Target, outer membrane lipoprotein omp10 from Mesorhizobium: MTIARKLLSAAAAASLLAAAACTTTGPSEPPAAAAPKGVEGNWIDGTGQAVSTFSSGKYTTVAAQTGEKFAEGTYTMTGATSLEITGTSLIRQTPIHTNCLLVSINQLNCTDAAGKNFVFTRRS

Starting minibinder: QDISREERRRGMREYIRRRFAKAGDEELERFFRAAMAFLRDDEDREDFREIFEELRRERRRAAA

Predicted structure:
């Protein structure tokens, strides 16, 4: 008498599709080696308390001493020396839309969506 | 478009609360100063400070 019901255990865990979007959430962004210097790099506002980074189309702002992320998003060059940042302020929970002009290799003059002007100075 | 101040405050509270779960008092103070420098609107700074202090009081009560 054999219980012929096996077993197929189901190696059918072929739910590979579950990976459809998954995990990957790990942020695997391309290396920025050899990227043009233009706007890429690390920038500070006048207080030095937060660092904003532009790299490979990605924008973030973090607390300089603790690394807490305050904002994130993307940027696109809108001209030879102009760019547009689109993202989210994680502190305010609101969209970011900022336009900046690279007025020298070490200075960005920016205007946010509310019309407020501010300056980024290159840290590196 | 515009979201209400109440909605912003609610999101801001959740953002701050996550930091309280992971950081000691000195890190929280540095976080507070950096956030206050990042926020450029007086209303946002007022809300952040009020919420931060409220959460600090809650932490002290929970530790008692």
């Amino acid at each position: 008498m054999t219980i012929a019901r096996k077993l197929l255990s189901a190696a059918a865990a072929a739910s590979l599709l579950a990976a459809a979007a998954c995990t990957t959430t790990g942020p695997s962004e391309p290396p920025a080696a050899a990227a043009p210097k233009g706007v890429e790099g690390n920038w500070i506002d006048g207080t030095g308390q937060a660092v904003s980074t532009f790299s490979s189309g990605k924008y973030t702002t973090v607390a300089a001493q603790t690394g807490e992320k305050f904002a994130e998003g993307t940027y696109t060059m809108t001209g030879a020396t102009s760019l547009e940042i689109t993202g989210t302020s994680l502190i305010r929970q609101t969209p970011i839309h900022t336009n900046c002009l690279l007025v020298s290799i070490n200075q960005l003059n920016c205007t946010d969506a509310a019309g407020k002007n501010f300056v980024f100075t290159r840290r590196s | 478009q515009d979201i209400s101040r109440e909605e912003r405050r609610r999101g801001m509270r959740e953002y701050i609360r996550r930091r309280f779960a992971k950081a000691g008092d000195e890190e929280l103070e540095r976080f507070f100063r950096a956030a206050m420098a990042f926020l450029r609107d007086d209303e946002d700074r007022e809300d952040f400070r009020e919420i931060f202090e409220e959460l600090r009081r809650e932490r002290r009560r929970a530790a008692a």

All structures and effects here come from computational prediction, not measurement.

## Design 1: positions 11 and 20

The sequence with asparagine in place of Gly11 and tryptophan in place of Phe20 is predicted to bind far more tightly. In helix 1, Gly11 only grazes target Gln93, whereas Asn11 rests against target Arg92 and Gln93 and hydrogen-bonds to the Arg92 backbone. Position 20 makes no lasting contact either way, so the new amide is the likelier contributor, though it is not tested alone. This design becomes the template.

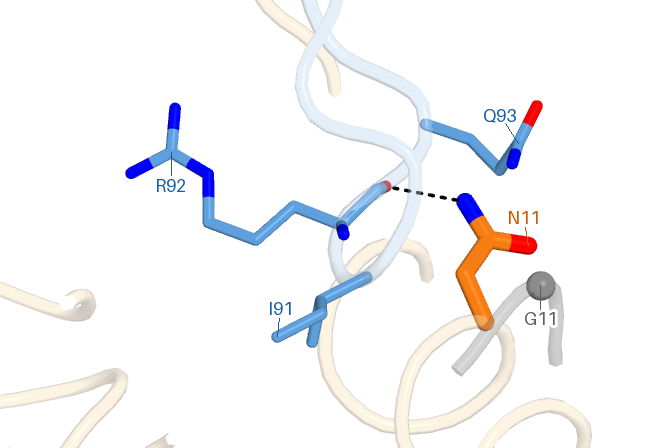
Asparagine (orange) in place of Gly11 (gray), with target Ile91, Arg92 and Gln93 (blue). Only one of the repeated predictions is pictured each time, with dashes for its possible hydrogen bonds; the text counts only contacts that most of the models share.

## Design 2: positions 1 and 42

With phenylalanine in place of Gln1 and tyrosine in place of Asp42, the predicted binding outlook is neutral. The binder's first residue leaves target Pro95, and helix 3 loses a salt bridge to target Lys116. Both contacts appear dispensable, and the template stays.

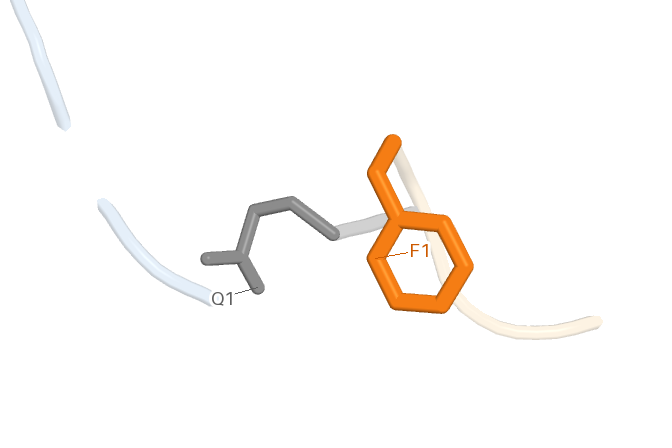
Phenylalanine in place of Gln1, with the old binder overlaid on the new pose and no target residue nearby.

## Design 3: positions 11 and 15

Tyrosine in place of Asn11, with serine in place of Tyr15, is classed as sharply reducing predicted affinity. No reliable pose emerges. In the template, Tyr15 lies against target Leu90 and Ile91 and hydrogen-bonds to target Glu68 and the Lys69 backbone. Serine is probably too short to do both jobs, and Asn11's hydrogen bond may also be lost.

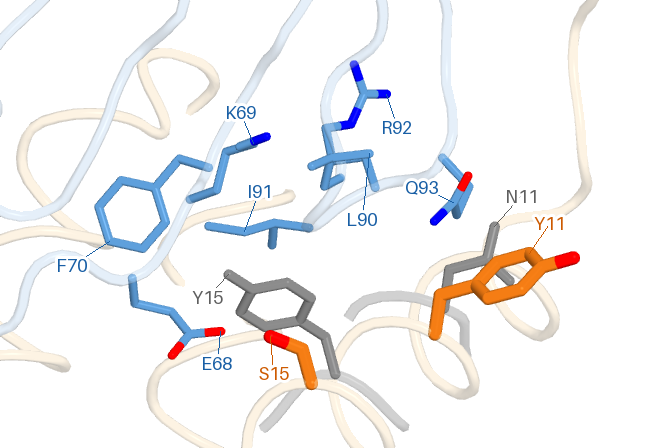
Tyrosine in place of Asn11 and serine in place of Tyr15, with target Glu68 to Phe70 and Leu90 to Gln93.

## Design 4: positions 38 and 40

Modelled engagement wanes greatly with methionine in place of Phe38 and glycine in place of Arg40, leaving the binder's placement uncertain. The template's Phe38, on helix 2, sits among target Thr61, Phe70, Ala71, Ser89 and Ile91, while its loop residue Arg40 meets target Lys116 and Phe118. Flexible methionine may fill that largely nonpolar site poorly, and glycine may loosen the loop.

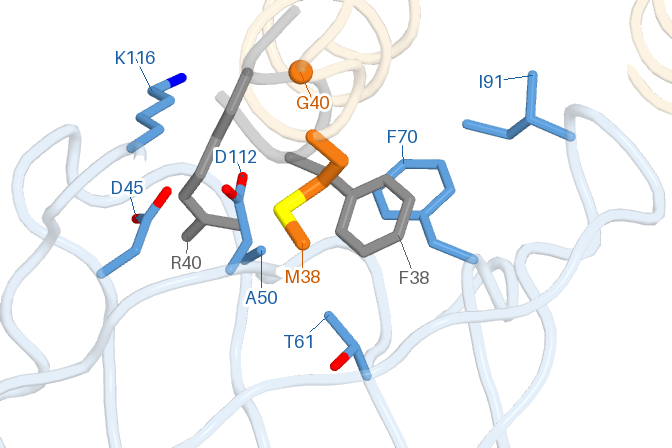
Methionine in place of Phe38 and glycine in place of Arg40, near target Thr61, Phe70, Ile91 and Lys116.

## Design 5: positions 11 and 19

Given arginine in place of Asn11 and alanine in place of Arg19, the binder's hold is expected to loosen. Arg11 hydrogen-bonds to the target backbone at Gln93 instead of Arg92. Ala19 still touches target Glu68 but cannot pair with its charge, and binder Tyr15 loses its bond to that glutamate. A new salt bridge from binder Lys22 to Glu68 apparently cannot compensate.

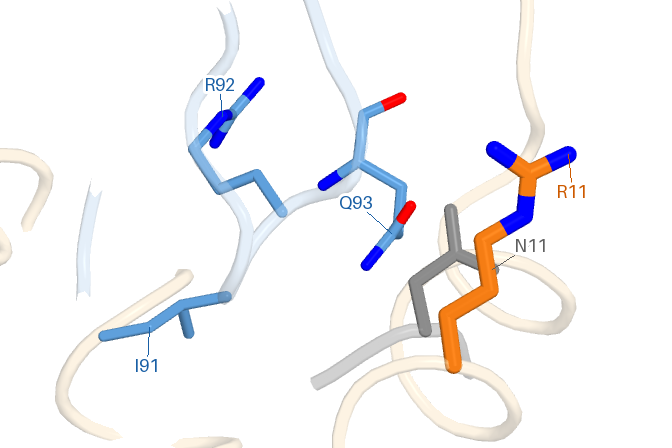
Arginine in place of Asn11, beside target Ile91, Arg92 and Gln93.

## Design 6: positions 11 and 34

The sequence with tyrosine in place of Asn11 and valine in place of Ala34 is predicted to bind far more loosely, with no dependable pose. The template's Ala34 fits against target Gln49, Ala63 and Phe70, where a branched side chain may be crowded. Tyr11 also appears in design 3, however, and could explain the loss itself.

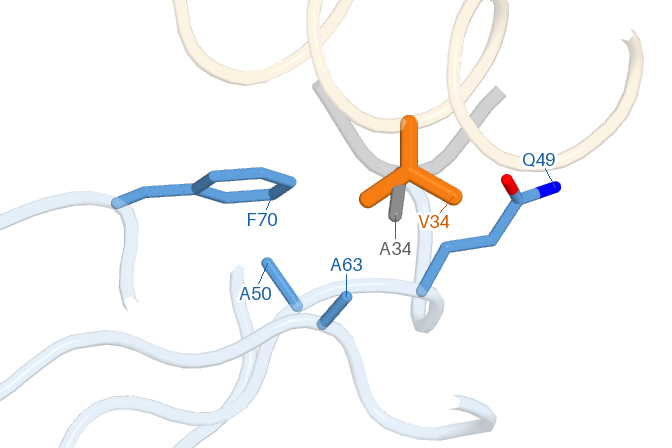
Valine in place of Ala34, among target Gln49, Ala50, Ala63 and Phe70.

## Design 7: positions 38 and 40

For leucine in place of Phe38 and glutamate in place of Arg40, the computed outlook is strongly negative. The pose is unresolved, so explanations are tentative. Leucine is hydrophobic but lacks the ring's broad face, and glutamate may be repelled by nearby target Asp45 and Asp112.

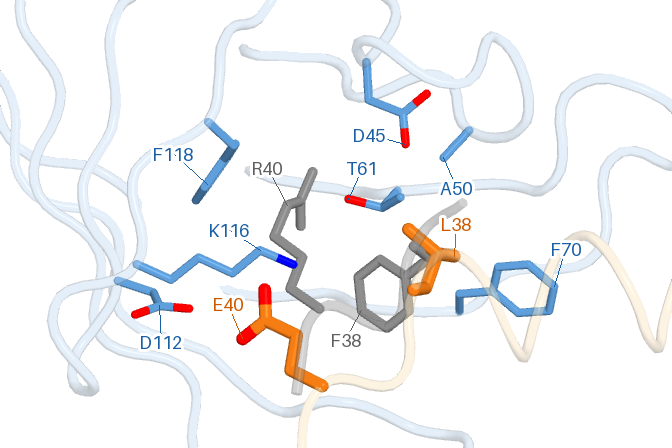
Leucine in place of Phe38 and glutamate in place of Arg40, near target Asp45, Phe70, Asp112 and Phe118.

## Design 8: positions 30 and 41

Alanine in place of Arg30, with leucine in place of Asp41, is classed as enhancing predicted affinity. On helix 2, Ala30 keeps contact with target Gln65 but gives up arginine's hydrogen bond. Loop position 41 only brushes target Arg92 before and after. These contacts do not explain the gain. Both changes enter the template.

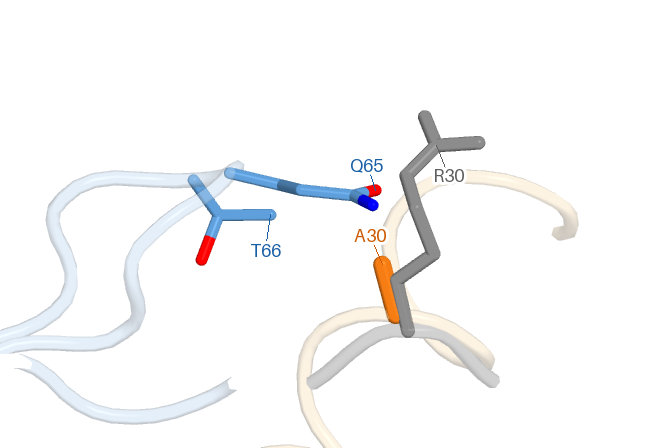
Alanine in place of Arg30, beside target Gln65 and Thr66.

## Design 9: positions 15 and 44

Modelled engagement falls steeply with isoleucine in place of Tyr15 and glutamate in place of Asp44, and no trustworthy pose remains. Isoleucine cannot supply tyrosine's hydrogen bonds to target Glu68 and Lys69. On helix 3, glutamate lengthens the acid that pairs with target Arg92. Either change could be responsible.

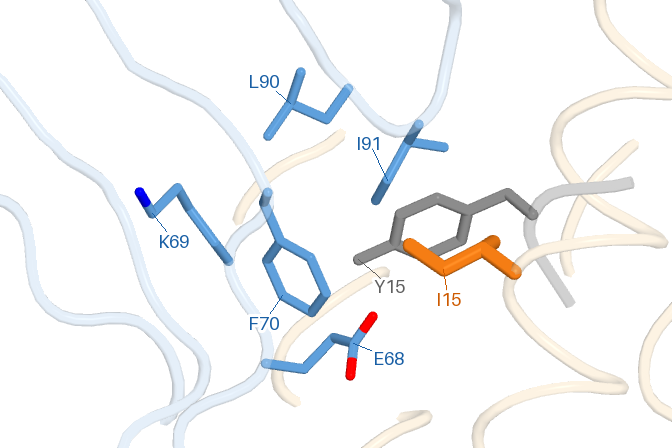
Isoleucine in place of Tyr15, with target Glu68, Lys69, Phe70, Leu90 and Ile91.

## Design 10: positions 1 and 39

With tyrosine in place of Gln1 and aspartate in place of Leu39, the hold is expected to loosen greatly. Position 1 stays peripheral. Loop residue Asp39 trades leucine's packing against target Arg92 for a salt bridge, while binder Asn11 and Tyr15 lose their hydrogen bonds to the target backbone. The new charge pair may pull the interface out of alignment.

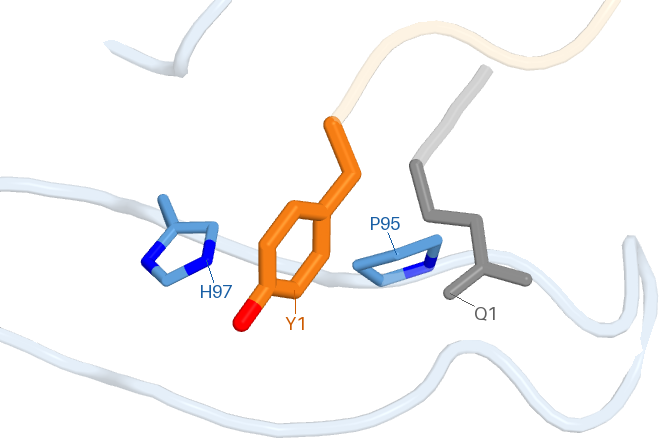
Tyrosine in place of Gln1, near target Pro95 and His97.

## Design 11: positions 30 and 31

The sequence with leucine in place of both Ala30 and Phe31 is predicted to bind more tightly. Leu30 still meets target Gln65, and Leu31 lies against target Thr66 and Glu68, where phenylalanine touches Glu68 and Phe70. Leucine may fit the nonpolar parts of this polar target loop better. The pair is carried into the template.

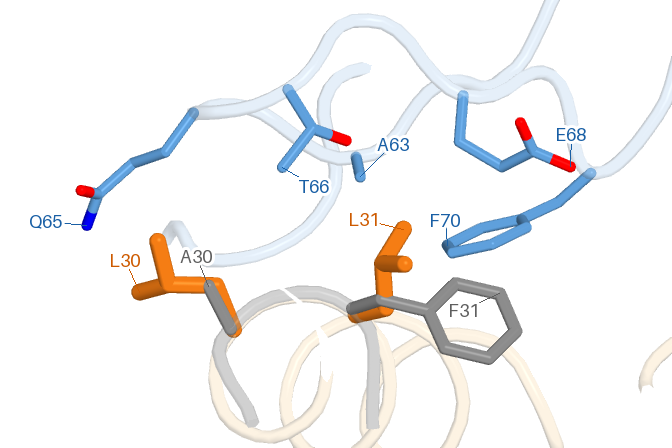
Leucine in place of Ala30 and Phe31, with target Ala63, Gln65, Thr66, Glu68 and Phe70.

## Design 12: positions 35 and 38

With lysine in place of Ala35 and aspartate in place of Phe38, the predicted outlook is strongly negative, and the binder cannot be placed reliably. Both original residues cover target Phe70. Burying charges against that ring probably costs hydration with little in return.

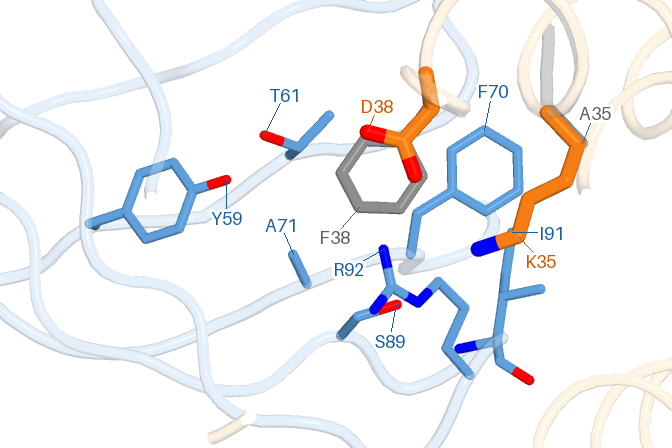
Lysine in place of Ala35 and aspartate in place of Phe38, overlaid on the template's pose near target Thr61, Phe70 and Ile91.

## Design 13: positions 8 and 35

Lysine in place of Arg8, with leucine in place of Ala35, is classed as greatly reducing predicted affinity. Lys8 preserves helix 1's contact with target Thr94. Leu35 reaches beyond target Phe70 to Ile91, while binder Phe48 loses Ile91 and binder Phe38 loses target Ser89. The added bulk may displace these neighbours.

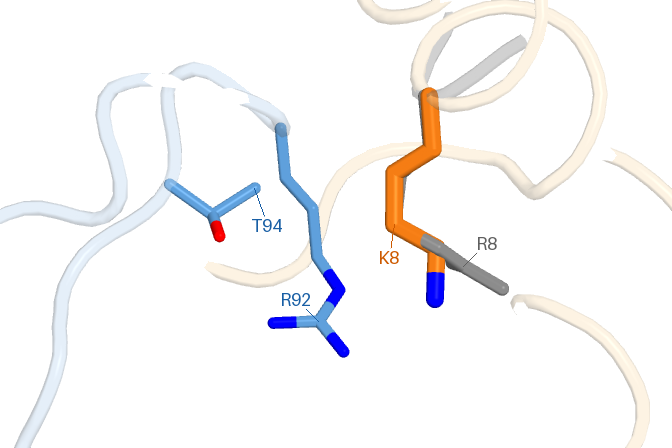
Lysine in place of Arg8, beside target Arg92 and Thr94.

## Design 14: positions 12 and 44

Computed engagement weakens sharply with glycine in place of Met12 and glutamate in place of Asp44. Glu44 retains the salt bridge to target Arg92, but Gly12 scarcely reaches target Ile91, and binder Asn11 loses its hydrogen bond. Glycine may both remove packing and destabilize helix 1, although Glu44, shared with design 9, remains suspect.

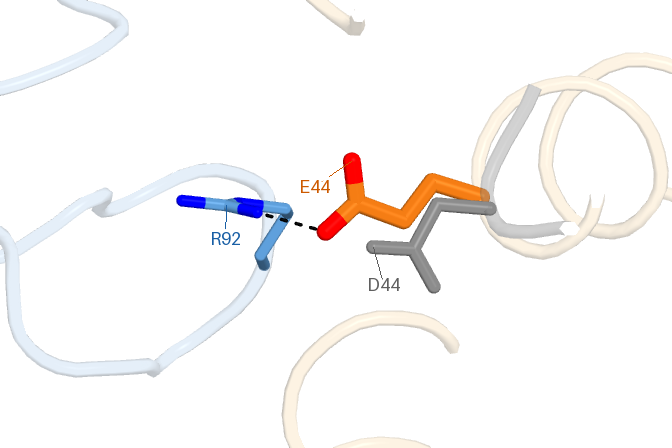
Glutamate in place of Asp44, beside target Arg92.

## Design 15: positions 19 and 38

Given lysine in place of Arg19 and tyrosine in place of Phe38, the hold is expected to become much looser. Lys19 keeps the salt bridge to target Glu68, while Tyr38 occupies the same site but loses target Ser89. The extra hydroxyl may be hard to bury, though so small a shift in contacts does not fully explain the drop.

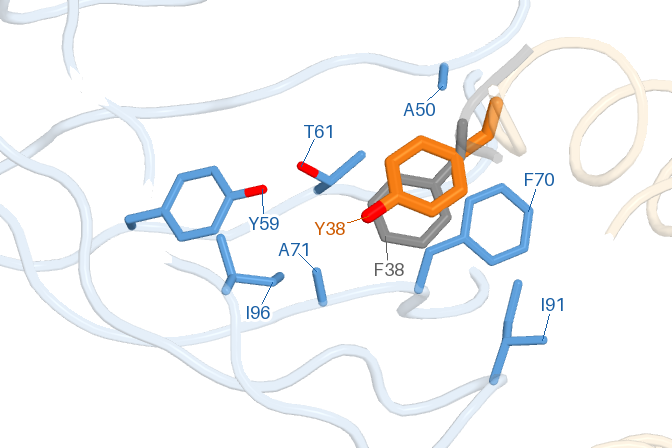
Tyrosine in place of Phe38, among target Tyr59, Thr61, Phe70, Ala71 and Ile91.

## Design 16: positions 19 and 34

The sequence with glycine in place of Arg19 and isoleucine in place of Ala34 is predicted to bind far more loosely. Gly19 forfeits the salt bridge to target Glu68. Ile34 adds contact with target Ala50, but binder Phe38 loses target Ser89. Both the missing charge and crowding beneath helix 2 are plausible causes.

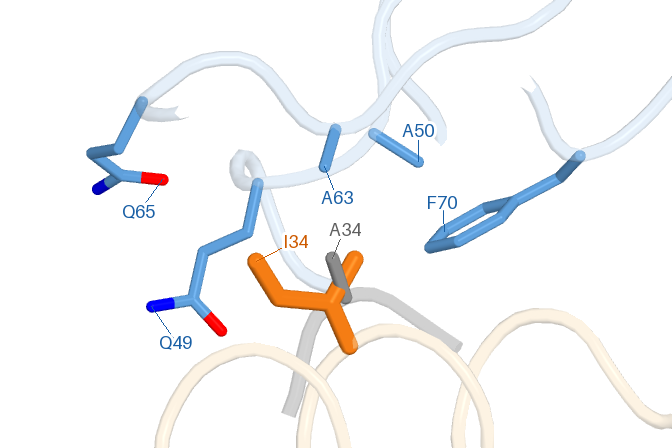
Isoleucine in place of Ala34, among target Gln49, Ala50, Ala63 and Phe70.

## Design 17: positions 30 and 41

For arginine in place of Leu30 and aspartate in place of Leu41, the computed outlook is neutral, and the template stays. Arg30 touches target Gln65 as leucine does, and position 41 goes from no stable contact to skimming target Lys116. Restoring both starting residues matters little, which suggests that Leu31 is the useful change in design 11.

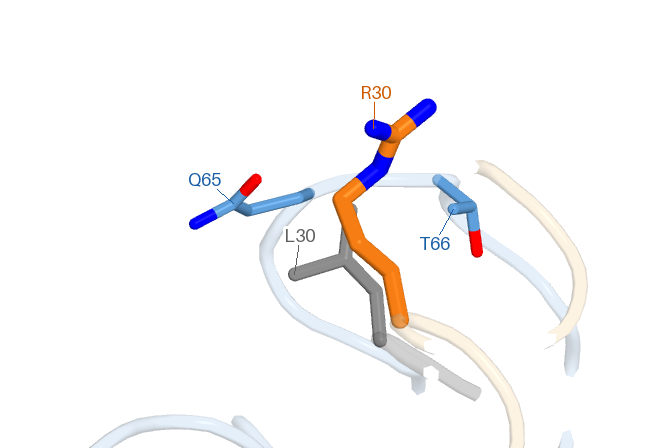
Arginine in place of Leu30, beside target Gln65 and Thr66.

## What the predictions favor

Design 11 is the best overall, with a confidently modelled interface and far better predicted binding than the start. It carries Asn11, Trp20, Leu30, Leu31 and Leu41.

Final sequence: QDISREERRRNMREYIRRRWAKAGDEELELLFRAAMAFLRLDEDREDFREIFEELRRERRRAAA

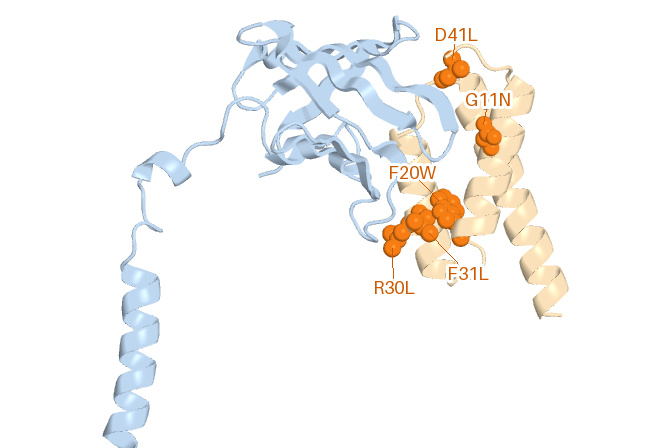
The final complex, with the target pale blue, the binder pale orange and side chains changed from the start as orange spheres.

The predictions favor a binder that closely covers target Phe70 and Ile91, with phenylalanine at 38, small alanines at 34 and 35, and support from Met12 and Phe48. Around this core, they favor binder Asn11 and Tyr15 hydrogen-bonding to the target backbone, and leucines at 31 and 39. Binder Arg19, Arg40 and Asp44 complement the charges of target Glu68, Asp45 and Arg92, respectively. Binder positions 1, 30, 41 and 42 look more tolerant.

Because the changes come in pairs, preferences at single positions are inferences. The predictions argue most consistently against replacing binder Phe38, even conservatively. They also discourage enlarging binder Ala34 or Ala35, replacing Asn11 or Tyr15, putting glycine on the contact face of helix 1, and adding charge in or beside the hydrophobic core.